# Mutating a minibinder against a DinB-like protein

The target is a DinB-like domain-containing protein from a Candidatus Bathyarchaeota archaeon, and the sequence used may be just one domain of it.

Target sequence: MDSDIAVLKRLTEHAFSRLERTCDGITETEANWKPIEEANNVLWILNHLGRITNYSLPRIIKGNPKYIPEGWPEEYEKQGYSLKKALADIQTGKETVLEGLGNLESASLAEIIPLWGGPKRRDFGLFSYILEIAIHRGQIAALRGNIKRRRERDTSFLT

Starting minibinder, 65 residues: DLFDEFLEELRSEGGLDDEAFLRLRLLVKFAAANGASSEQVMRMAKRFAKHLKQDDDDDDDDDDD

The site is mostly helical. It includes the target's N-terminal stretch from Met1 to Arg18, a second stretch from Trp116 to Ile135, and Arg51, Ser56 and Arg59.

All structures and outcomes here come from computed predictions, and no affinity is measured. Each step mutates the running best, which at first is the starting design, a binder with no reliably predicted position on the target.

## Step 1: isoleucine in place of Leu26, valine in place of Leu27

What do two beta-branched side chains do in the binder's second helix?

Prediction: The predicted effect is negative. Neither design docks convincingly, so contacts offer no explanation. Beta-branched residues generally suit helices less well than leucine, which may contribute. The starting design stays.

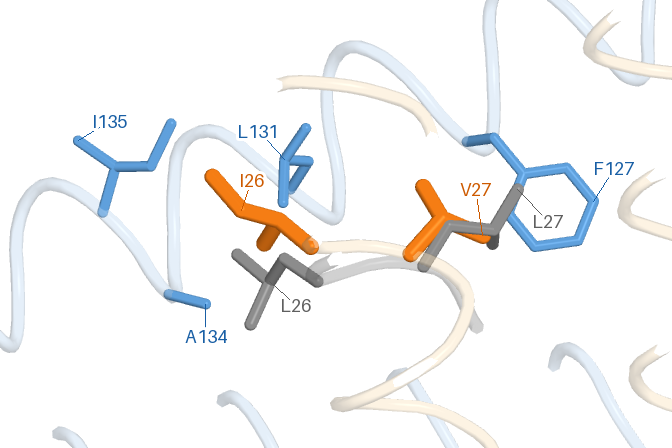
Isoleucine at 26 and valine at 27 with target Phe127, Leu131, Ala134 and Ile135; old side chains are gray, new ones orange and target residues blue. Each close-up shows one of several predicted models, with close polar atoms joined by dashes; the text counts only contacts that most of the models share.

## Step 2: asparagine in place of Leu26

How does a small polar side chain fare in the same helix?

Prediction: The mutation is predicted to be harmful and is dropped. Again there is no dependable pose to interpret. Asparagine, like isoleucine, is a poorer helix former than leucine, a possible common cause.

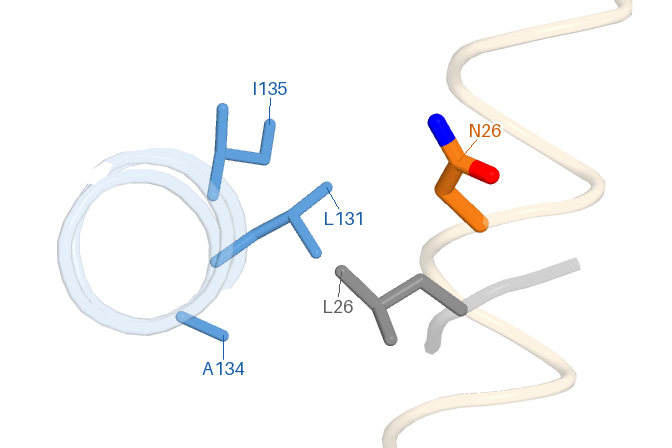
Asparagine at 26 with target Leu131, Ala134 and Ile135.

## Step 3: glycine in place of Arg23, tyrosine in place of Phe30

What if the second helix loses one side chain and gains a hydroxyl on another?

Prediction: The pair comes out behind in the prediction and is discarded. Placement remains uncertain, so contacts cannot say why, though glycine tends to loosen helices.

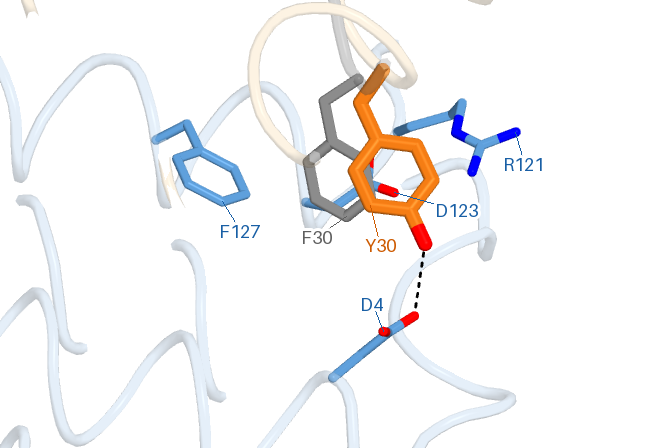
Tyrosine at 30 with target Asp4, Arg121, Asp123 and Phe127, the old binder laid onto the new pose.

## Step 4: isoleucine in place of Leu27, threonine in place of Asp65

What follows from reshaping a helix leucine and neutralizing the last residue of the acidic tail?

Prediction: Predicted binding is reduced, and the starting design remains the running best. With no trustworthy pose on either side, the cause is unclear.

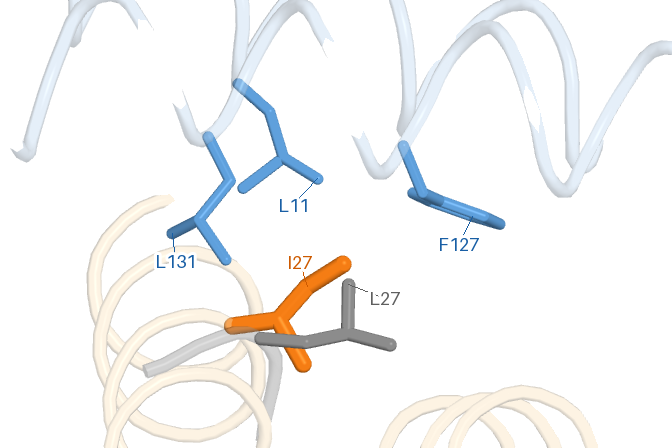
Isoleucine at 27 with target Leu11, Phe127 and Leu131.

## Step 5: leucine in place of Phe30, glutamine in place of His51

How does the binder respond to losing a ring from both its second and third helices?

Prediction: The pair is predicted to boost binding greatly and becomes the running best. A credible pose now appears. Binder Leu30 lightly brushes target Leu11, His14, Leu131 and Ala134, while binder Gln51 rests against target Arg121 and Phe124. The more flexible side chains may let both helices settle onto the surface, but neither mutation can take the credit alone.

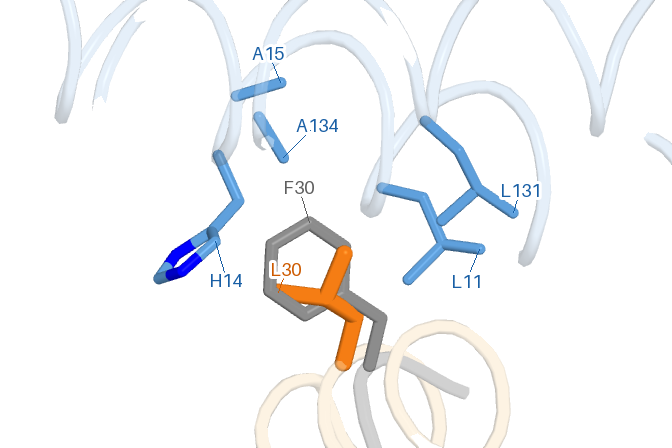
Leucine at 30 with target Leu11, His14, Ala15, Leu131 and Ala134.

## Step 6: glutamate in place of Arg43, serine in place of Asp65

What happens when a third-helix charge is reversed and a tail charge removed?

Prediction: The predicted effect is strongly negative, and both mutations are dropped. Beforehand, binder Arg43 grazes target Asp4, and binder Asp65 forms a salt bridge with target Arg51 and a hydrogen bond to Ser56. Afterward, the pose is no longer reliable. Glutamate could be repelled by target Asp4, although the two mutations cannot be separated here.

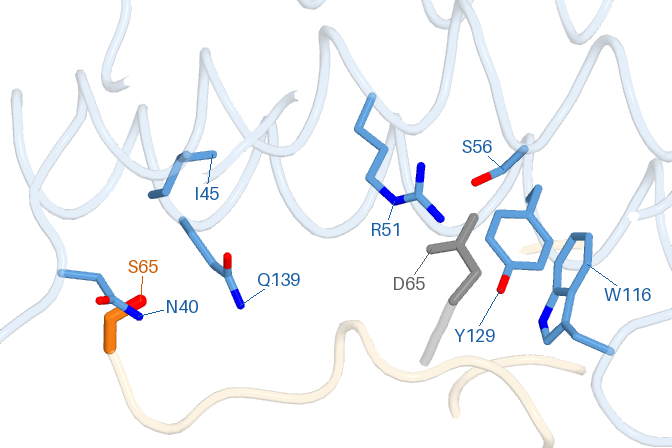
Serine at 65 with target Arg51, Ser56, Trp116 and Tyr129, the variant laid onto the earlier pose.

## Step 7: tryptophan in place of both Leu52 and Asp55

What do large rings do where the third helix meets the tail?

Prediction: The variant comes out far behind in the prediction and is set aside. Binder Trp52 packs against target Phe124, as leucine does. Trp55 gives up aspartate's salt bridge to target Lys120 but spreads onto Leu115, Trp116 and Tyr129. Binder Leu30 and Asn34 also gain packing. These contacts do not explain the drop, and they show that touching more surface need not improve a prediction.

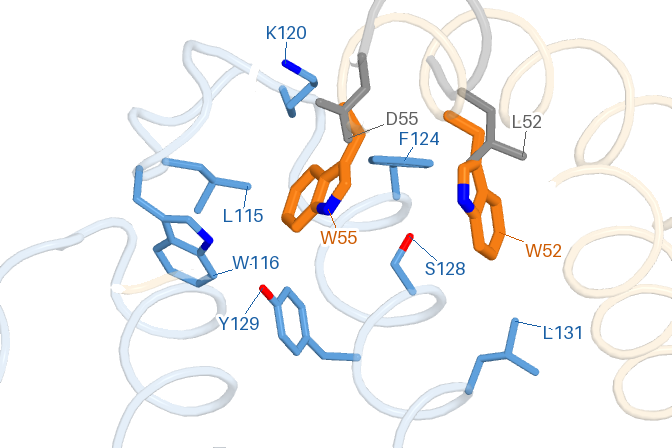
Tryptophans at 52 and 55 with target Leu115, Trp116, Lys120, Phe124 and Tyr129, the old binder laid onto the new pose.

## Step 8: valine in place of Asn34

How does a small hydrophobic residue compare with an amide at the end of the second helix?

Prediction: Predicted binding is improved, and Val34 joins the running best. Like asparagine, it makes a backbone hydrogen bond to target Arg10 and lies against Leu11 and His14, but it also packs against Arg10. Valine plausibly suits the nonpolar surface of the leucine and the arginine's stem. In the binder's tail, Asp60 and Asp62 gain contact with target Tyr129, and Asp61 pairs with target Arg51.

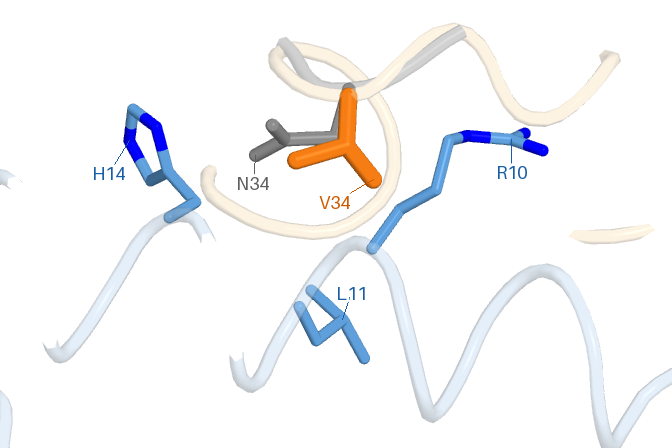
Valine at 34 with target Arg10, Leu11 and His14.

## Step 9: glutamine in place of Asp65

What does neutralizing the binder's last side chain do on its own?

Prediction: Predicted binding is essentially unchanged, so the running best stands. Aspartate only skims target Asn40, Trp44, His136 and Gln139, and glutamine only skims Arg51. Binder Asp63 takes over the salt bridge to target Arg51 from Asp61, while other tail contacts come and go. The tail appears to have several comparable arrangements.

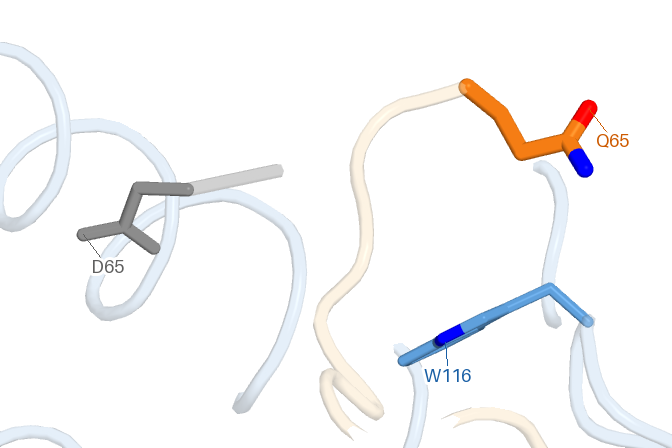
Glutamine at 65 with target Trp116, the old binder laid onto the new pose.

## Step 10: lysine in place of Ala31, phenylalanine in place of Gly35

What happens when two tiny residues, in the second helix and the following loop, grow larger?

Prediction: The pair is predicted to diminish binding sharply and is discarded. Binder Ala31 and Gly35 lie just within reach of target Leu11 and Arg10, respectively, whereas the variant has no settled pose. Lysine may put a charge against a nonpolar surface, or the loop may need glycine's flexibility.

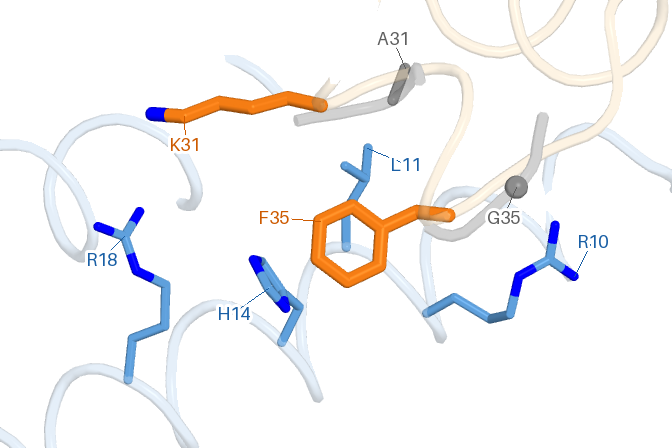
Lysine at 31 and phenylalanine at 35 with target Arg10, Leu11, His14 and Arg18, the variant laid onto the earlier pose.

## Step 11: leucine in place of both Gln40 and Asp58

How do leucines compare with polar residues in the third helix and tail?

Prediction: The pair is predicted to be harmless but no gain, and is not kept. Binder Gln40 hydrogen-bonds to target Asp4 and the backbone of Asp2, while Leu40 packs against Asp2 and Val7. Binder Asp58 has no lasting partner, while Leu58 reaches target Leu115, Trp116, Phe124 and Tyr129. The new packing may simply offset the lost hydrogen bonds.

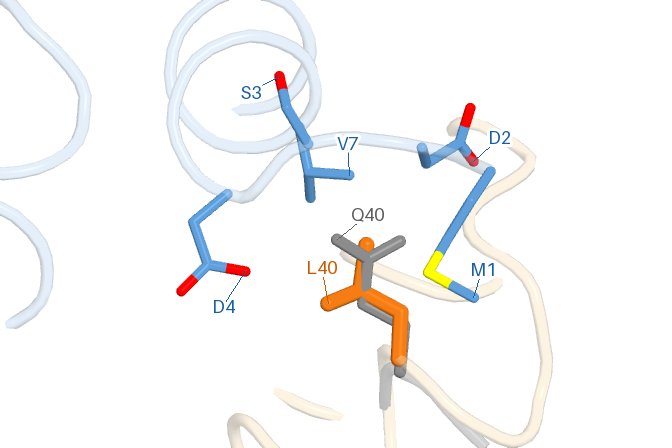
Leucine at 40 with target Met1, Asp2, Ser3, Asp4 and Val7.

## Step 12: glutamate in place of Ala31, lysine in place of Arg43

What follows from adding an acid to the second helix and swapping bases in the third?

Prediction: Predicted binding is greatly reduced, and neither mutation is kept. The light contacts of binder Ala31 with target Leu11, and of binder Arg43 with target Met1, give way to an uncertain pose. Both charges at position 31 now accompany large drops, suggesting a nonpolar environment, though each comes with a second mutation.

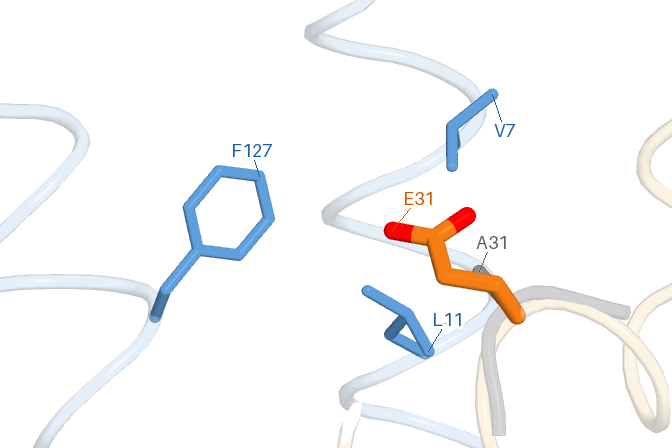
Glutamate at 31 with target Val7, Leu11 and Phe127.

## Step 13: lysine in place of Arg23, tyrosine in place of Arg47

How does replacing an arginine in each of these helices turn out?

Prediction: The variant comes out behind in the prediction and is dropped. Binder Lys23 preserves the salt bridge to target Glu132 and the packing on Ile135. Binder Tyr47 still lies against target Arg121 and removes a like-charge pairing there, but loses arginine's salt bridges to Asp4 and Asp123. That loss may contribute, as may tail contacts lost at target Tyr129.

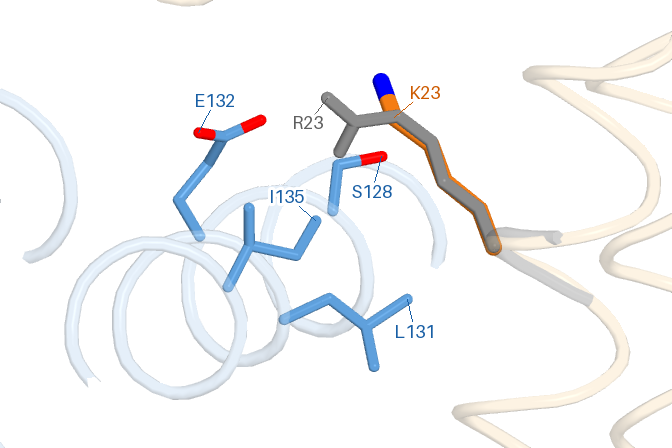
Lysine at 23 with target Ser128, Leu131, Glu132 and Ile135.

## Step 14: asparagine in place of Asp63, alanine in place of Asp65

What does removing two charges from the tail's end do?

Prediction: The predicted effect is neutral, and the running best stays. Binder Asp63 sits near the like-charged target Glu132, while asparagine just brushes Glu132 and Tyr129. Ala65 has no persistent contact, and binder Asp60 loses its hydrogen bond to target Tyr129. Any relief from repulsion seems small or offset.

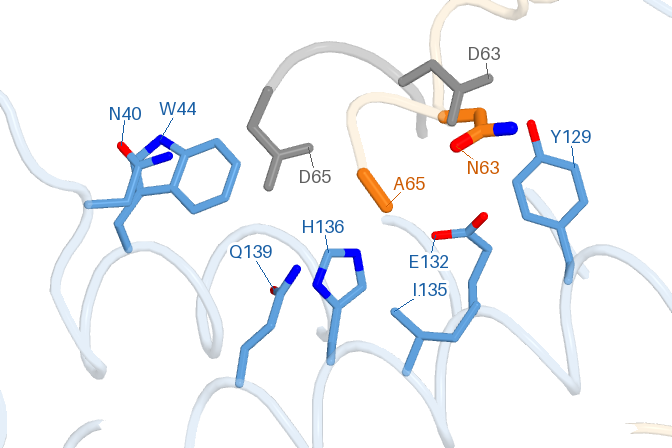
Asparagine at 63 and alanine at 65 with target Trp44, Tyr129, Glu132 and His136.

## Step 15: phenylalanine in place of Asp59, tyrosine in place of Asp61

How do aromatic rings fare in the middle of the tail?

Prediction: Predicted binding is about the same, so neither is carried forward. Binder Phe59 packs against target Trp116, Lys120 and Phe124, where aspartate only grazes Trp116. Binder Tyr61 trades salt bridges with target Arg51 and Arg59 for packing on Ser128 and Glu132 and a backbone hydrogen bond to Tyr129. The tail apparently exchanges one set of partners for another.

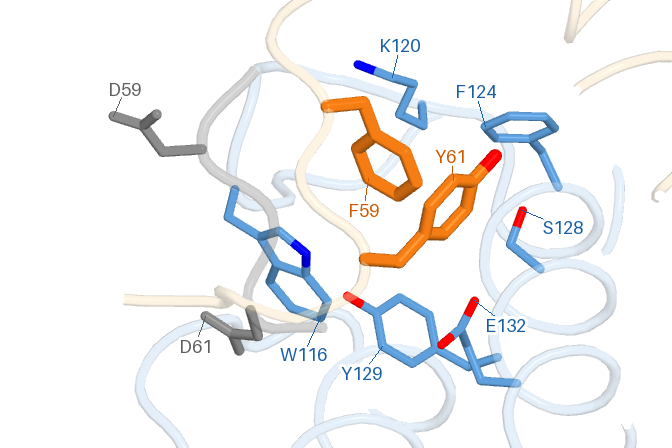
Phenylalanine at 59 and tyrosine at 61 with target Trp116, Phe124, Ser128 and Tyr129, the old binder laid onto the new pose.

## Step 16: proline in place of Val34, tyrosine in place of Glu39

What happens when the second helix's end and the third helix's start change together?

Prediction: The pair is predicted to be very harmful and is discarded. Binder Val34's contacts with target Arg10, Leu11 and His14, and binder Glu39's packing on target Met1, are replaced by an unreliable pose. Proline may distort the helix and displace the backbone that bonds to target Arg10, though tyrosine could share responsibility.

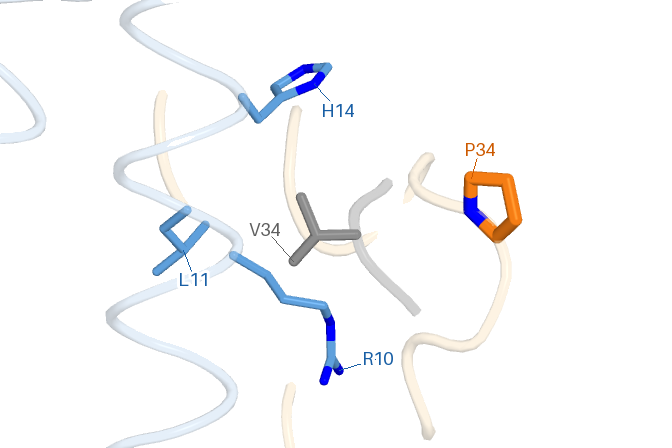
Proline at 34 with target Arg10, Leu11 and His14, the variant laid onto the earlier pose.

## Step 17: leucine in place of Ala31, glutamine in place of Asp65

What does a larger nonpolar residue in the second helix do alongside a neutral final side chain?

Prediction: The pair comes out ahead in the prediction and becomes the running best. Binder Leu31 packs against target Leu11, which alanine hardly reaches, while Gln65 finds no steady partner. Glutamine alone is neutral in step 9, so leucine is the likely source of the gain. Binder Met44 and Phe48 add packing on target Asp4 and Ser128, respectively. Binder Arg47 loses its salt bridges to target Asp4 and Asp123, so these appear dispensable here.

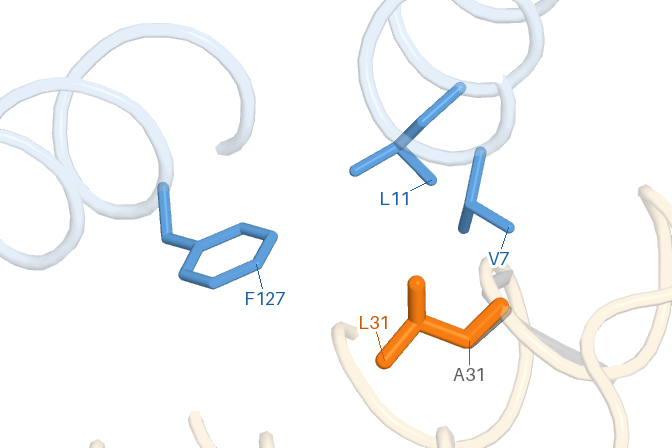
Leucine at 31 with target Val7, Leu11 and Phe127.

## Step 18: alanine in place of Asp55, phenylalanine in place of Asp63

What follows from making two tail acids nonpolar?

Prediction: Predicted binding is virtually unchanged, and the running best is retained. Binder Asp55 packs against target Lys120 and Phe124, whereas alanine only skims Phe124. Binder Phe63 keeps contact with target Tyr129 but gives up salt bridges to Arg51 and Arg59 and a hydrogen bond to Ser56. These tail interactions seem to contribute little.

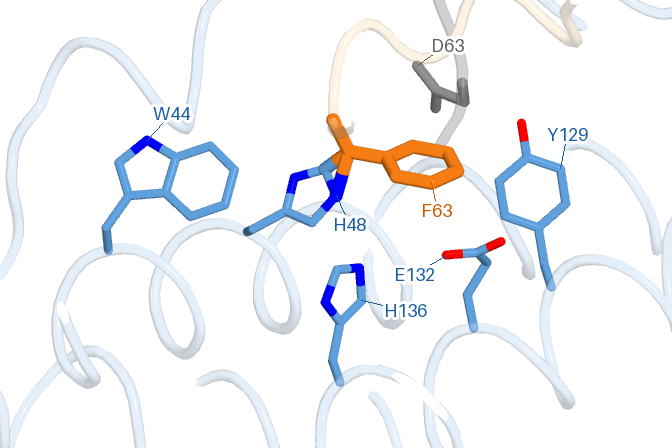
Phenylalanine at 63 with target Trp44, His48, Tyr129, Glu132 and His136, the old binder laid onto the new pose.

## Step 19: leucine in place of Met42

What does exchanging one hydrophobic residue for another in the third helix do?

Prediction: The mutation is predicted to be harmless, with no benefit, and is not kept. Neither side chain holds a contact with the target, which probably explains the indifference.

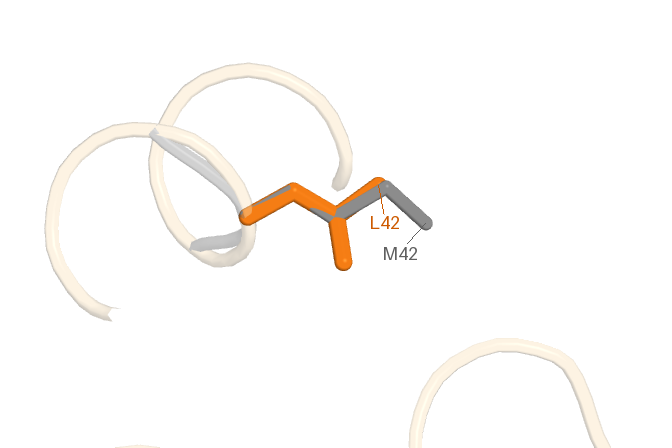
Leucine at 42, with no target residue close enough to be drawn.

## The final design

The overall best is the design from step 17, carrying Leu30, Leu31, Val34, Gln51 and Gln65. It comes out far ahead of the start in the prediction, with a confidently modelled interface.

Final sequence: DLFDEFLEELRSEGGLDDEAFLRLRLLVKLLAAVGASSEQVMRMAKRFAKQLKQDDDDDDDDDDQ

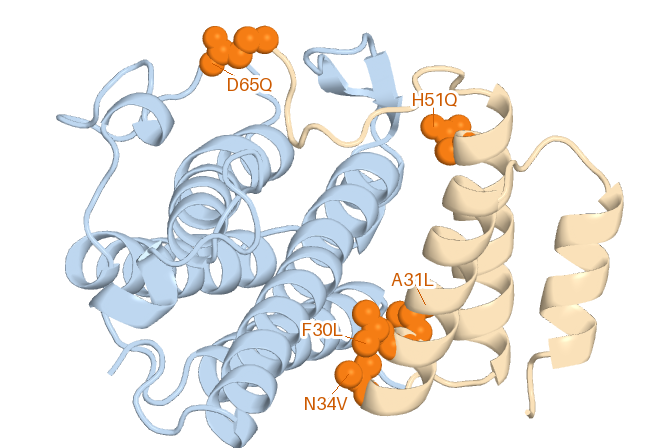
The final complex, with the target pale blue, the binder pale orange and side chains that differ from the start as orange spheres.

## What this target wants from a binder

The predictions favor two helices presenting a nonpolar face. On the binder's second helix, Leu26 and Leu27 cover target Phe127, Leu131 and Ile135, while Leu31 and Val34 meet the region around target Leu11. Val34 also bonds through its backbone to target Arg10. On the third helix, Met44, Phe48 and Leu52 cover target Val7, Phe124, Phe127 and Leu131, although positions 44 and 48 are untested. Binder Leu30 and Gln51 are favored as a pair.

Polar residues line the edges. Binder Arg23 pairs with target Glu132, and binder Gln40 and Arg43 engage target Asp4. The acidic tail reaches target Arg51, Arg59 and Tyr129, but its contacts shift readily and many replacements there are neutral.

The predictions disfavor asparagine at binder position 26. They also disfavor combinations containing a charge at 31, proline at 34, phenylalanine at 35, glutamate at 43, tyrosine at 47 or tryptophans at 52 and 55, though none of these is tested alone. Modest nonpolar side chains near target Leu11 give the clearest individual predicted gains, while extra bulk on the tail gives none.